Mutations in a minibinder for molybdopterin synthase

The target was the catalytic subunit of molybdopterin synthase from Pseudomonadota.

Target sequence: MSVHLLEQGFQPYQWLSEFETQLPSGQHGASASFIGTMRDFNDNESIQHMTLEHYPAMTQRYLEQLEQRAEQQWPLNACLIVHRFGDIHIGDSIVLIGCWSAHRRAALDACAWLIEELKFNAPFWKKEYRQHGTVWVSENTSGN

Starting binder: NELLRKFEKLLEKKEKQFEKLLKETKGDVELFMKKFKKFMKKFREEVKELQKSHANEDLIISVSKLNY

In silico complex, binder last:
């Protein structure tokens, strides 16, 4: 199990490289990874930054269970999940998923499954403040 | 902020529910994942309802799918 919750920014390729050096030599024949990055747009809004909050014990336990479930479904040699919280800016990496296996199908399928599960069920919430150009009655004026 | 105060009370409730869920599903990861999905769906609905009742505040809190 390799689950990491980070408040500060991280470099996904450094994490992948370091994690691979810890794996037994010659055991895996395939790897698949996913890096999720904060983009500068969401639903007709220009967003420069978001704050992801969570209850740490809940998120940690969820990620541990998620990784165990992936290992039950596919013959993985290793699985890595790194996820950010806190203040996240455009271009920041939000999440890294890595899956290593003997053959390509397990790594690809597990990685894809983990992406979807995290996207829909990770127990984060966002806090955002409306821009000044969005006055309170402005739901009627914000382009809807 | 009234929205934030009510949200913090909701979090206390969800924390207790989560700990109960962990205890009920201990050792059964598949059952945990199934129940947690429902737990998050409910949490998302509760936050949405809370946000509706405070639609005029500058602060927006959401529990939605992550965009990556």
């Amino acid at each position: 199990m390799s689950v990491h919750l980070l408040e500060q920014g991280f470099q996904p390729y450094q994490w992948l490289s370091e994690f691979e050096t810890q794996l037994p030599s010659g055991q895996h024949g395939a790897s698949a990874s996913f890096i999720g990055t904060m983009r500068d747009f969401n639903d007709n809004e220009s967003i420069q930054h978001m704050t992801l909050e969570h209850y740490p014990a809940m998120t940690q336990r969820y990620l541990e269970q998620l990784e165990q479930r992936a290992e039950q479904q596919w013959p993985l040699n290793a699985c890595l999940i790194v996820h950010r919280f806190g203040d996240i800016h455009i271009g920041d990496s939000i999440v890294l998923i890595g899956c290593w296996s003997a053959h390509r199908r397990a790594a690809l399928d597990a990685c894809a499954w983990l992406i979807e599960e995290l996207k829909f069920n990770a127990p984060f919430w966002k806090k955002e403040y409306r821009q000044h150009g969005t006055v309170w009655v402005s739901e009627n004026t914000s382009g809807n | 902020n009234e929205l934030l105060r009510k949200f913090e009370k909701l979090l206390e409730k969800k924390e207790k529910q989560f700990e109960k869920l962990l205890k009920e599903t201990k050792g059964d990861v598949e059952l945990f994942m199934k129940k947690f999905k429902k737990f998050m769906k409910k949490f998302r609905e509760e936050v949405k309802e809370l946000q509706k009742s405070h639609a005029n505040e500058d602060l927006i809190i959401s529990v939605s799918k992550l965009n990556y």

Every structure and binding outcome described here came from computational prediction rather than measurement.

The first candidate changed the binder's L to I at position 11, V to W at 29, F to W at 36 and I to R at 61. Predicted affinity worsened sharply. In the second helix, W29 reached target W113 and W36 hydrogen-bonded to target N121's backbone, but binder M33 lost target Q65 and L66. The bulky rings may have disturbed a close fit. Nothing was kept.

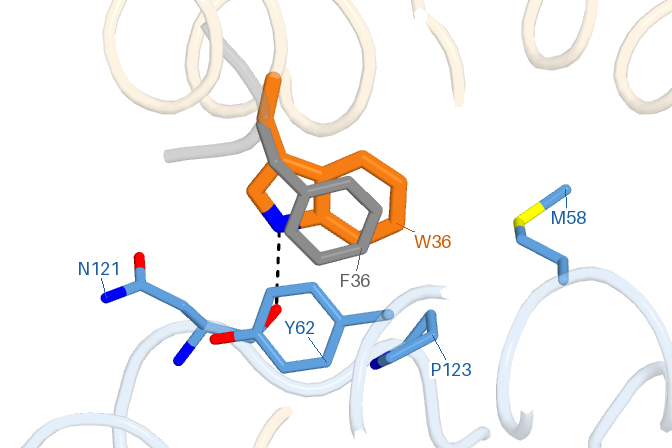
F to W at position 36 with target M58, Y62, N121 and P123; old side chains are gray, new ones orange and target residues blue. The close-ups each come from a single predicted structure, whose polar contacts are dashed; a bond that most other predictions lack is treated as absent in the text.

Against the working design, L to N at position 4, L to V at 11, F to N at 18 and R to Y at 44 likely lost heavily on binding. The binder sat differently. Position 11 left target W125, position 18 left target M58 and R61, and position 44 lost its hydrogen bond to target F120's backbone. Smaller first-helix side chains probably anchored it less well.

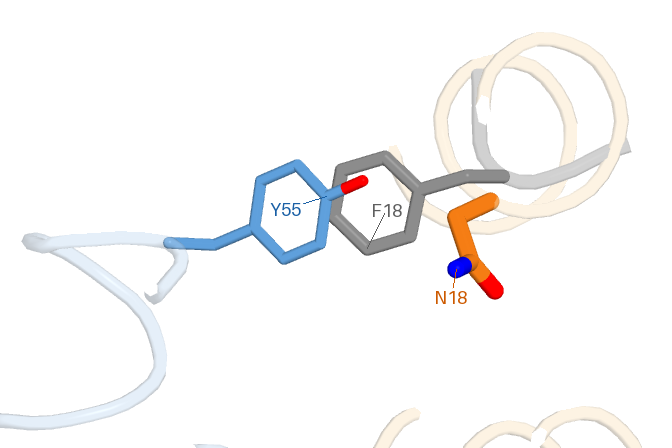
F to N at position 18 with target Y55, the old binder overlaid on the new pose.

For F to V at position 32 with E to D at 57, the takeaway was a large drop in predicted binding. The binder's F32 had rested against target Y62 and Q65, whereas the shorter valine reached only Q65. Loop position 57 only grazed target R130 either way, making the missing ring the likelier cause.

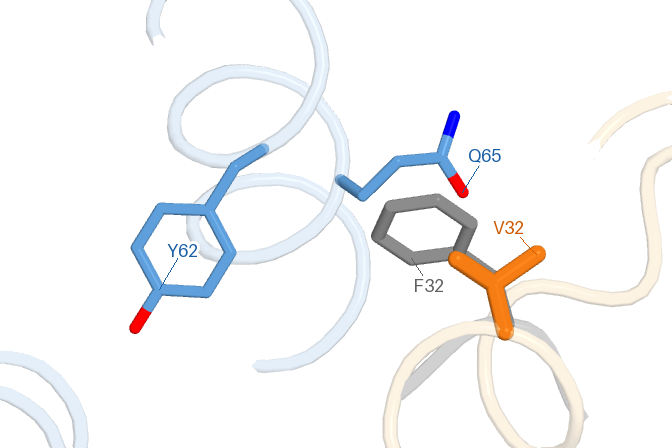
F to V at position 32 with target Y62 and Q65.

Mutated from F to R at position 18, F to M at 36, D to T at 58 and I to L at 60, the binder was predicted to bind far less strongly. Positions 18 and 36 both left target M58 for Y55, and the binder's strand slipped, with position 60 pairing with target R130 instead of E128. Losing both rings may have unseated the helices.

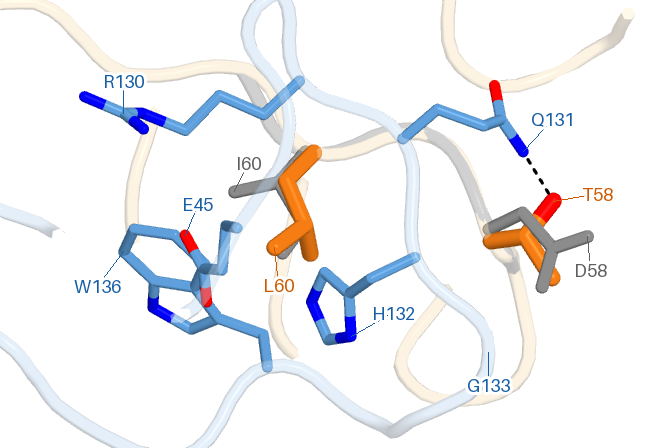
I to L at position 60 and D to T at 58 with target R130, Q131, H132 and W136, the old binder overlaid on the new pose.

The combination of V to E at position 29, F to L at 43, K to R at 65 and L to I at 66 was expected to weaken binding. Binder E29 formed a salt bridge with target R61 but gave up target Q68 and R69, while binder E30 lost its bridge to R69. Position 43 also left target W125. The new charge pair apparently did not cover these losses.

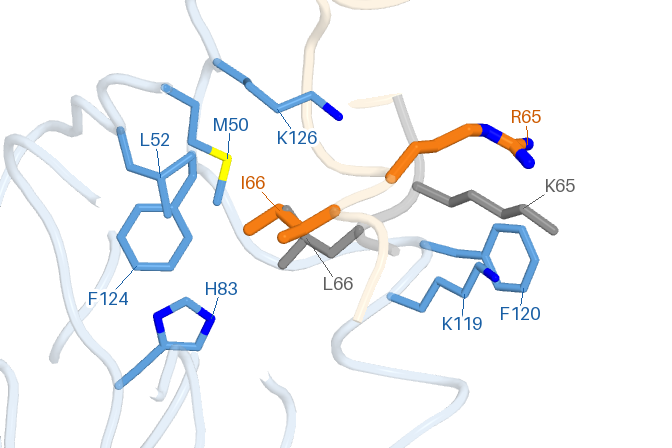
L to I at position 66 and K to R at 65 with target L52, K119, F120, F124 and K126.

With L to I at position 22, E to K at 30, K to N at 65 and N to D at 67, the binder was predicted to bind better. In its tail, N65 removed a positive charge beside target K119, and D67 formed a salt bridge with target R39. Binder S64 gained hydrogen bonds to the target backbone at F120, A122 and F124, while binder I22 stayed on target R61. The tail's gains plausibly outweighed binder K30 replacing a bridge to target R69 with like charges. All four mutations entered the working design.

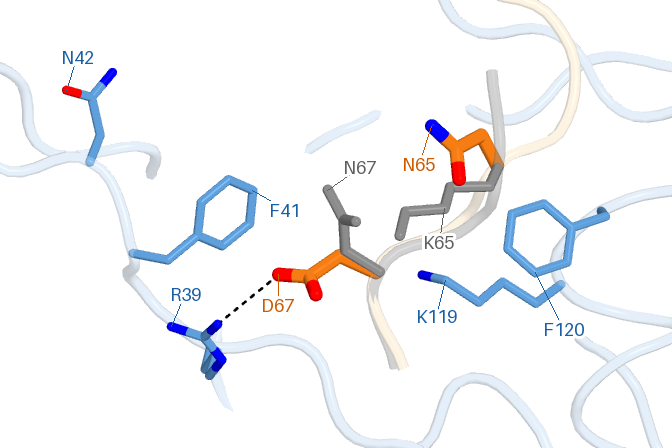
K to N at position 65 and N to D at 67 with target R39, F41, K119 and F120.

Another candidate carried K to G at position 30 and F to E at 32. Predicted affinity fell steeply. Binder E32 gained a salt bridge with target R61 but lost target Y62, and binder G30 no longer touched target R69. Charge seemed a poor substitute for ring packing, though glycine may also have loosened the helix.

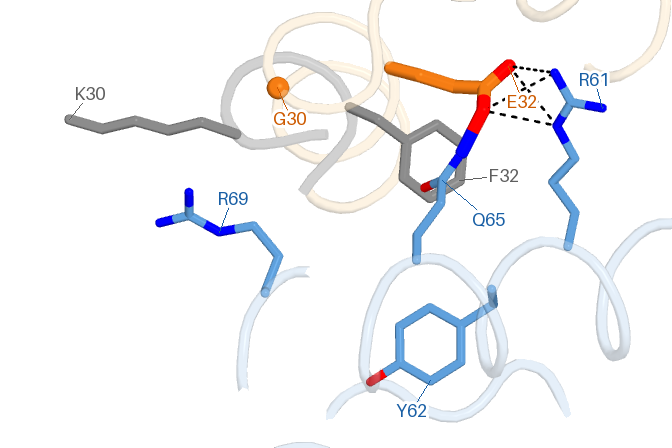
F to E at position 32 and K to G at 30 with target R61, Y62, Q65 and R69.

Compared with the working design, F to H at position 32 plus L to I at 59 likely lost by a wide margin. On the binder's strand, I59 kept target K127 and Y129. The smaller, more polar ring of binder H32 held target Q65 but not Y62, again pointing to position 32.

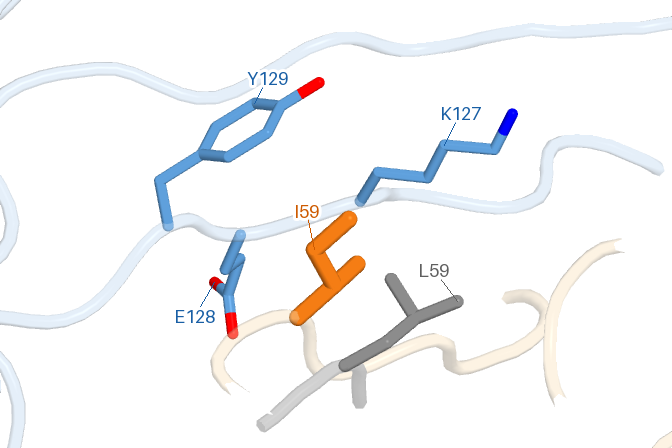
L to I at position 59 with target K127, E128 and Y129.

The verdict on F to M at position 18 and F to L at 32 was that modelled binding deteriorated greatly. Binder M18 kept target M58 but traded R61 for Y55, and binder L32 moved from target Y62 and Q65 to M58 and R61. Hydrophobicity alone seemed insufficient without the broad, flat rings.

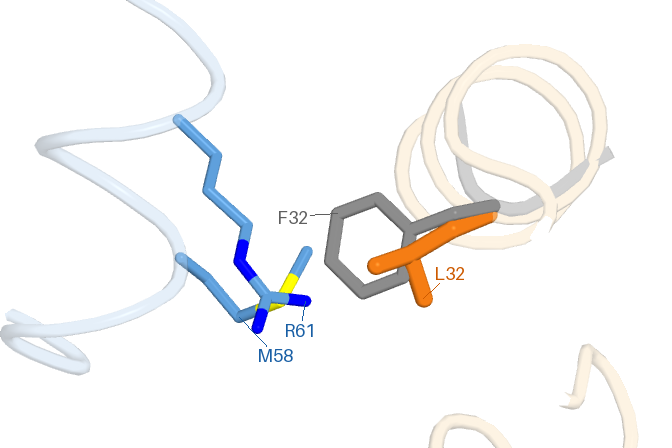
F to L at position 32 with target M58 and R61, the old binder overlaid on the new pose.

Given E to I at position 15 and S to T at 62, the binder was predicted to bind more strongly. In its first helix, I15 offered target Y55 a nonpolar partner in place of a charged one. Binder T62, a residue well suited to strands, kept the backbone pairing with target K126 and added packing against it. Both mutations were carried forward.

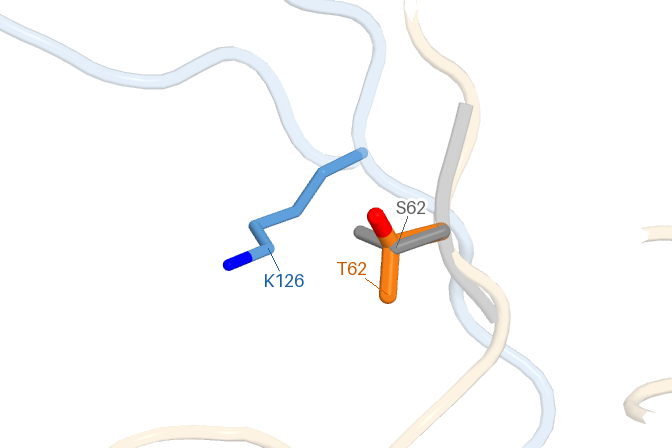
S to T at position 62 with target K126.

Changing Q to E at position 17 and T back to S at 62 was expected to leave binding about as it was. Position 17 made no lasting target contact either way, and serine lost the packing on target K126 but preserved the backbone pairing. This suggested that binder I15 had supplied more of the preceding gain. The working design kept T62.

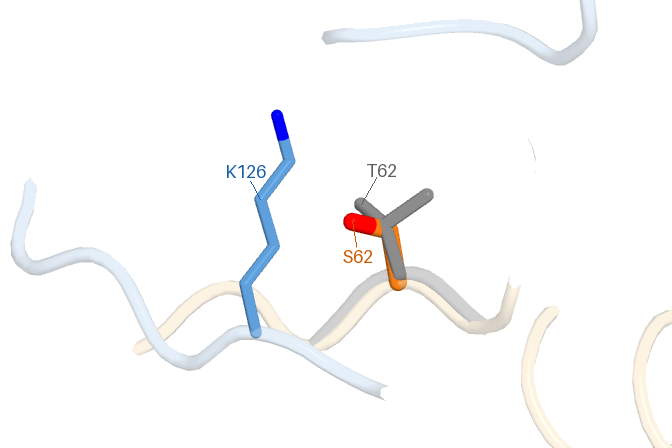
T to S at position 62 with target K126.

With L to F at position 11, V to S at 29, F to Y at 36 and S to R at 64, predicted binding was far worse. Binder S64 had hydrogen-bonded to the target backbone at F120, A122 and F124; arginine lost those bonds and put a positive charge near target K126. Binder S29 also left target Q65 and Q68, and binder Y36 left target M58 and P123. Any of these could have contributed.

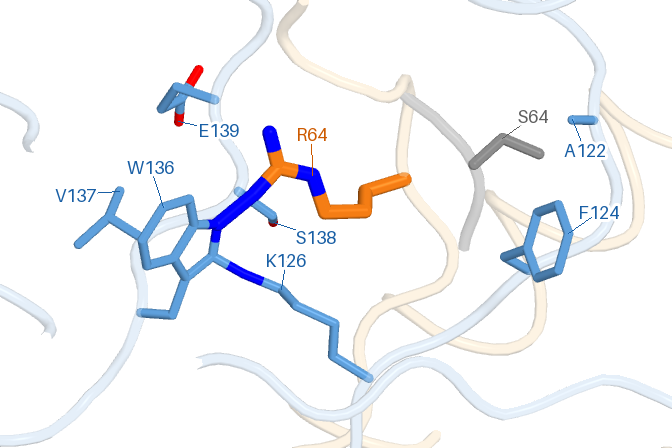
S to R at position 64 with target A122, F124 and K126.

A further candidate had I to E at position 22 and M to L at 33. Predicted affinity was roughly maintained. Binder E22 added a salt bridge to its packing on target R61, without evident benefit. Binder L33 touched target Y62, Q65, L66 and R69 as methionine had, so either hydrophobic chain seemed to fit. Neither was adopted.

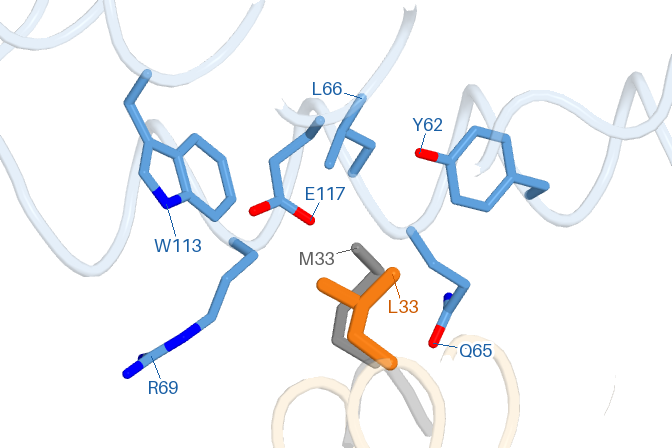
M to L at position 33 with target Y62, Q65, L66 and R69.

Against the working design, E to Y at position 19, E to Y at 57, L to F at 59 and Y to N at 68 likely lost on binding. The binder's terminal Y68 had lain against target F34, G36, I94, V95, L118 and K119 and hydrogen-bonded to target H83. Asparagine scarcely touched that largely nonpolar pocket, and binder D67 switched from target R39 to K119. New tyrosine contacts with target Y55 and R130 apparently could not compensate.

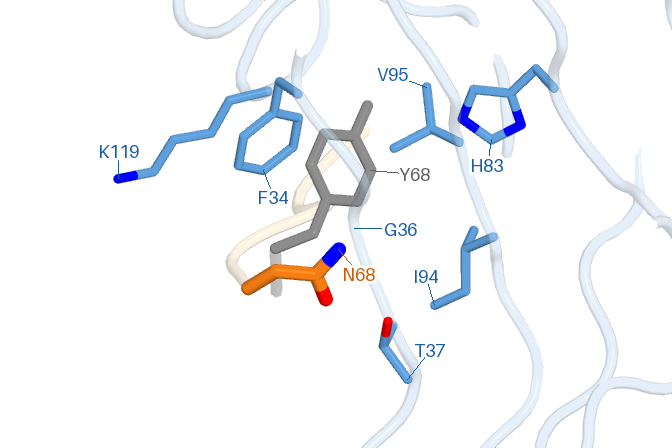
Y to N at position 68 with target F34, G36, H83, I94 and V95.

For M to L at position 33, K to S at 37, N to G at 65 and L to F at 66, the prediction was much poorer binding. The binder could not be placed reliably, so contacts could not explain the result. Since leucine at 33 had been tolerated, suspicion fell on the other mutations, particularly 65 and 66, where the binder had hydrogen-bonded to target K119 through its backbone.

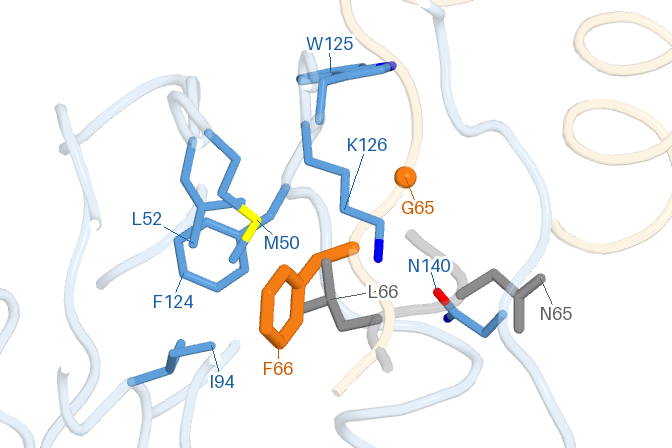
L to F at position 66 and N to G at 65 with target L52, I94, F124 and K126.

Mutated from K to A at position 37 and N to D at 56, the binder was predicted to bind about as strongly. Alanine removed a second-helix salt bridge to target E117, which therefore seemed dispensable, and loop position 56 had only brushed target R130. The working design stayed unchanged.

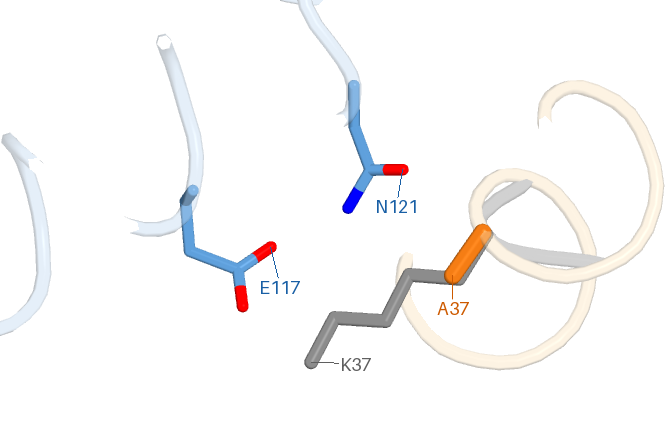
K to A at position 37 with target E117 and N121.

The best design overall, with a confidently predicted interface, carried I15, I22, K30, T62, N65 and D67.

Final binder: NELLRKFEKLLEKKIKQFEKLIKETKGDVKLFMKKFKKFMKKFREEVKELQKSHANEDLIITVSNLDY

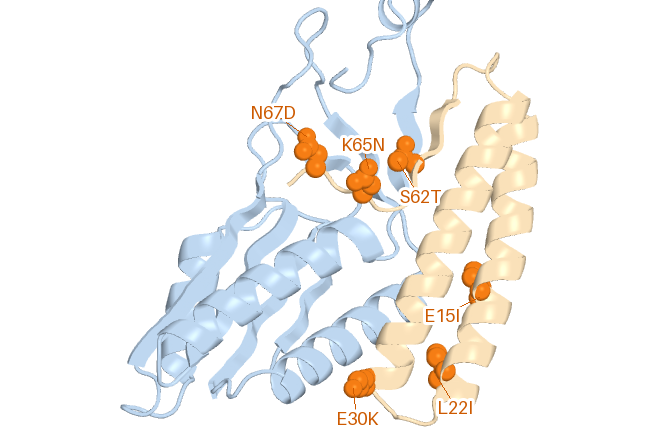
The final complex, with the target pale blue, the binder pale orange and side chains that differ from the start as orange spheres.

Although mutations were always tested in groups, the predictions favored phenylalanine at binder positions 18, 32 and 36, against target M58, R61, Y62, Q65 and P123. The evidence was strongest at 32, where every replacement lost target Y62. Around these rings they favored nonpolar residues: leucine at 11 on target W125, isoleucine at 15 on target Y55, valine at 29, and methionine or leucine at 33.

They also favored a binder strand paired with target K126 to R130, with serine or threonine at 62. The preferred tail had a small hydrogen-bonding residue at 64, neutral asparagine at 65 beside target K119, an acid at 67 for target R39, and tyrosine at 68 in the pocket by target F34 and I94. Binder positions 17, 22, 37 and 56 appeared more forgiving. The predictions argued against tryptophans at 29 and 36, positive charge at 64 or 65, and giving up aromatic packing for a salt bridge.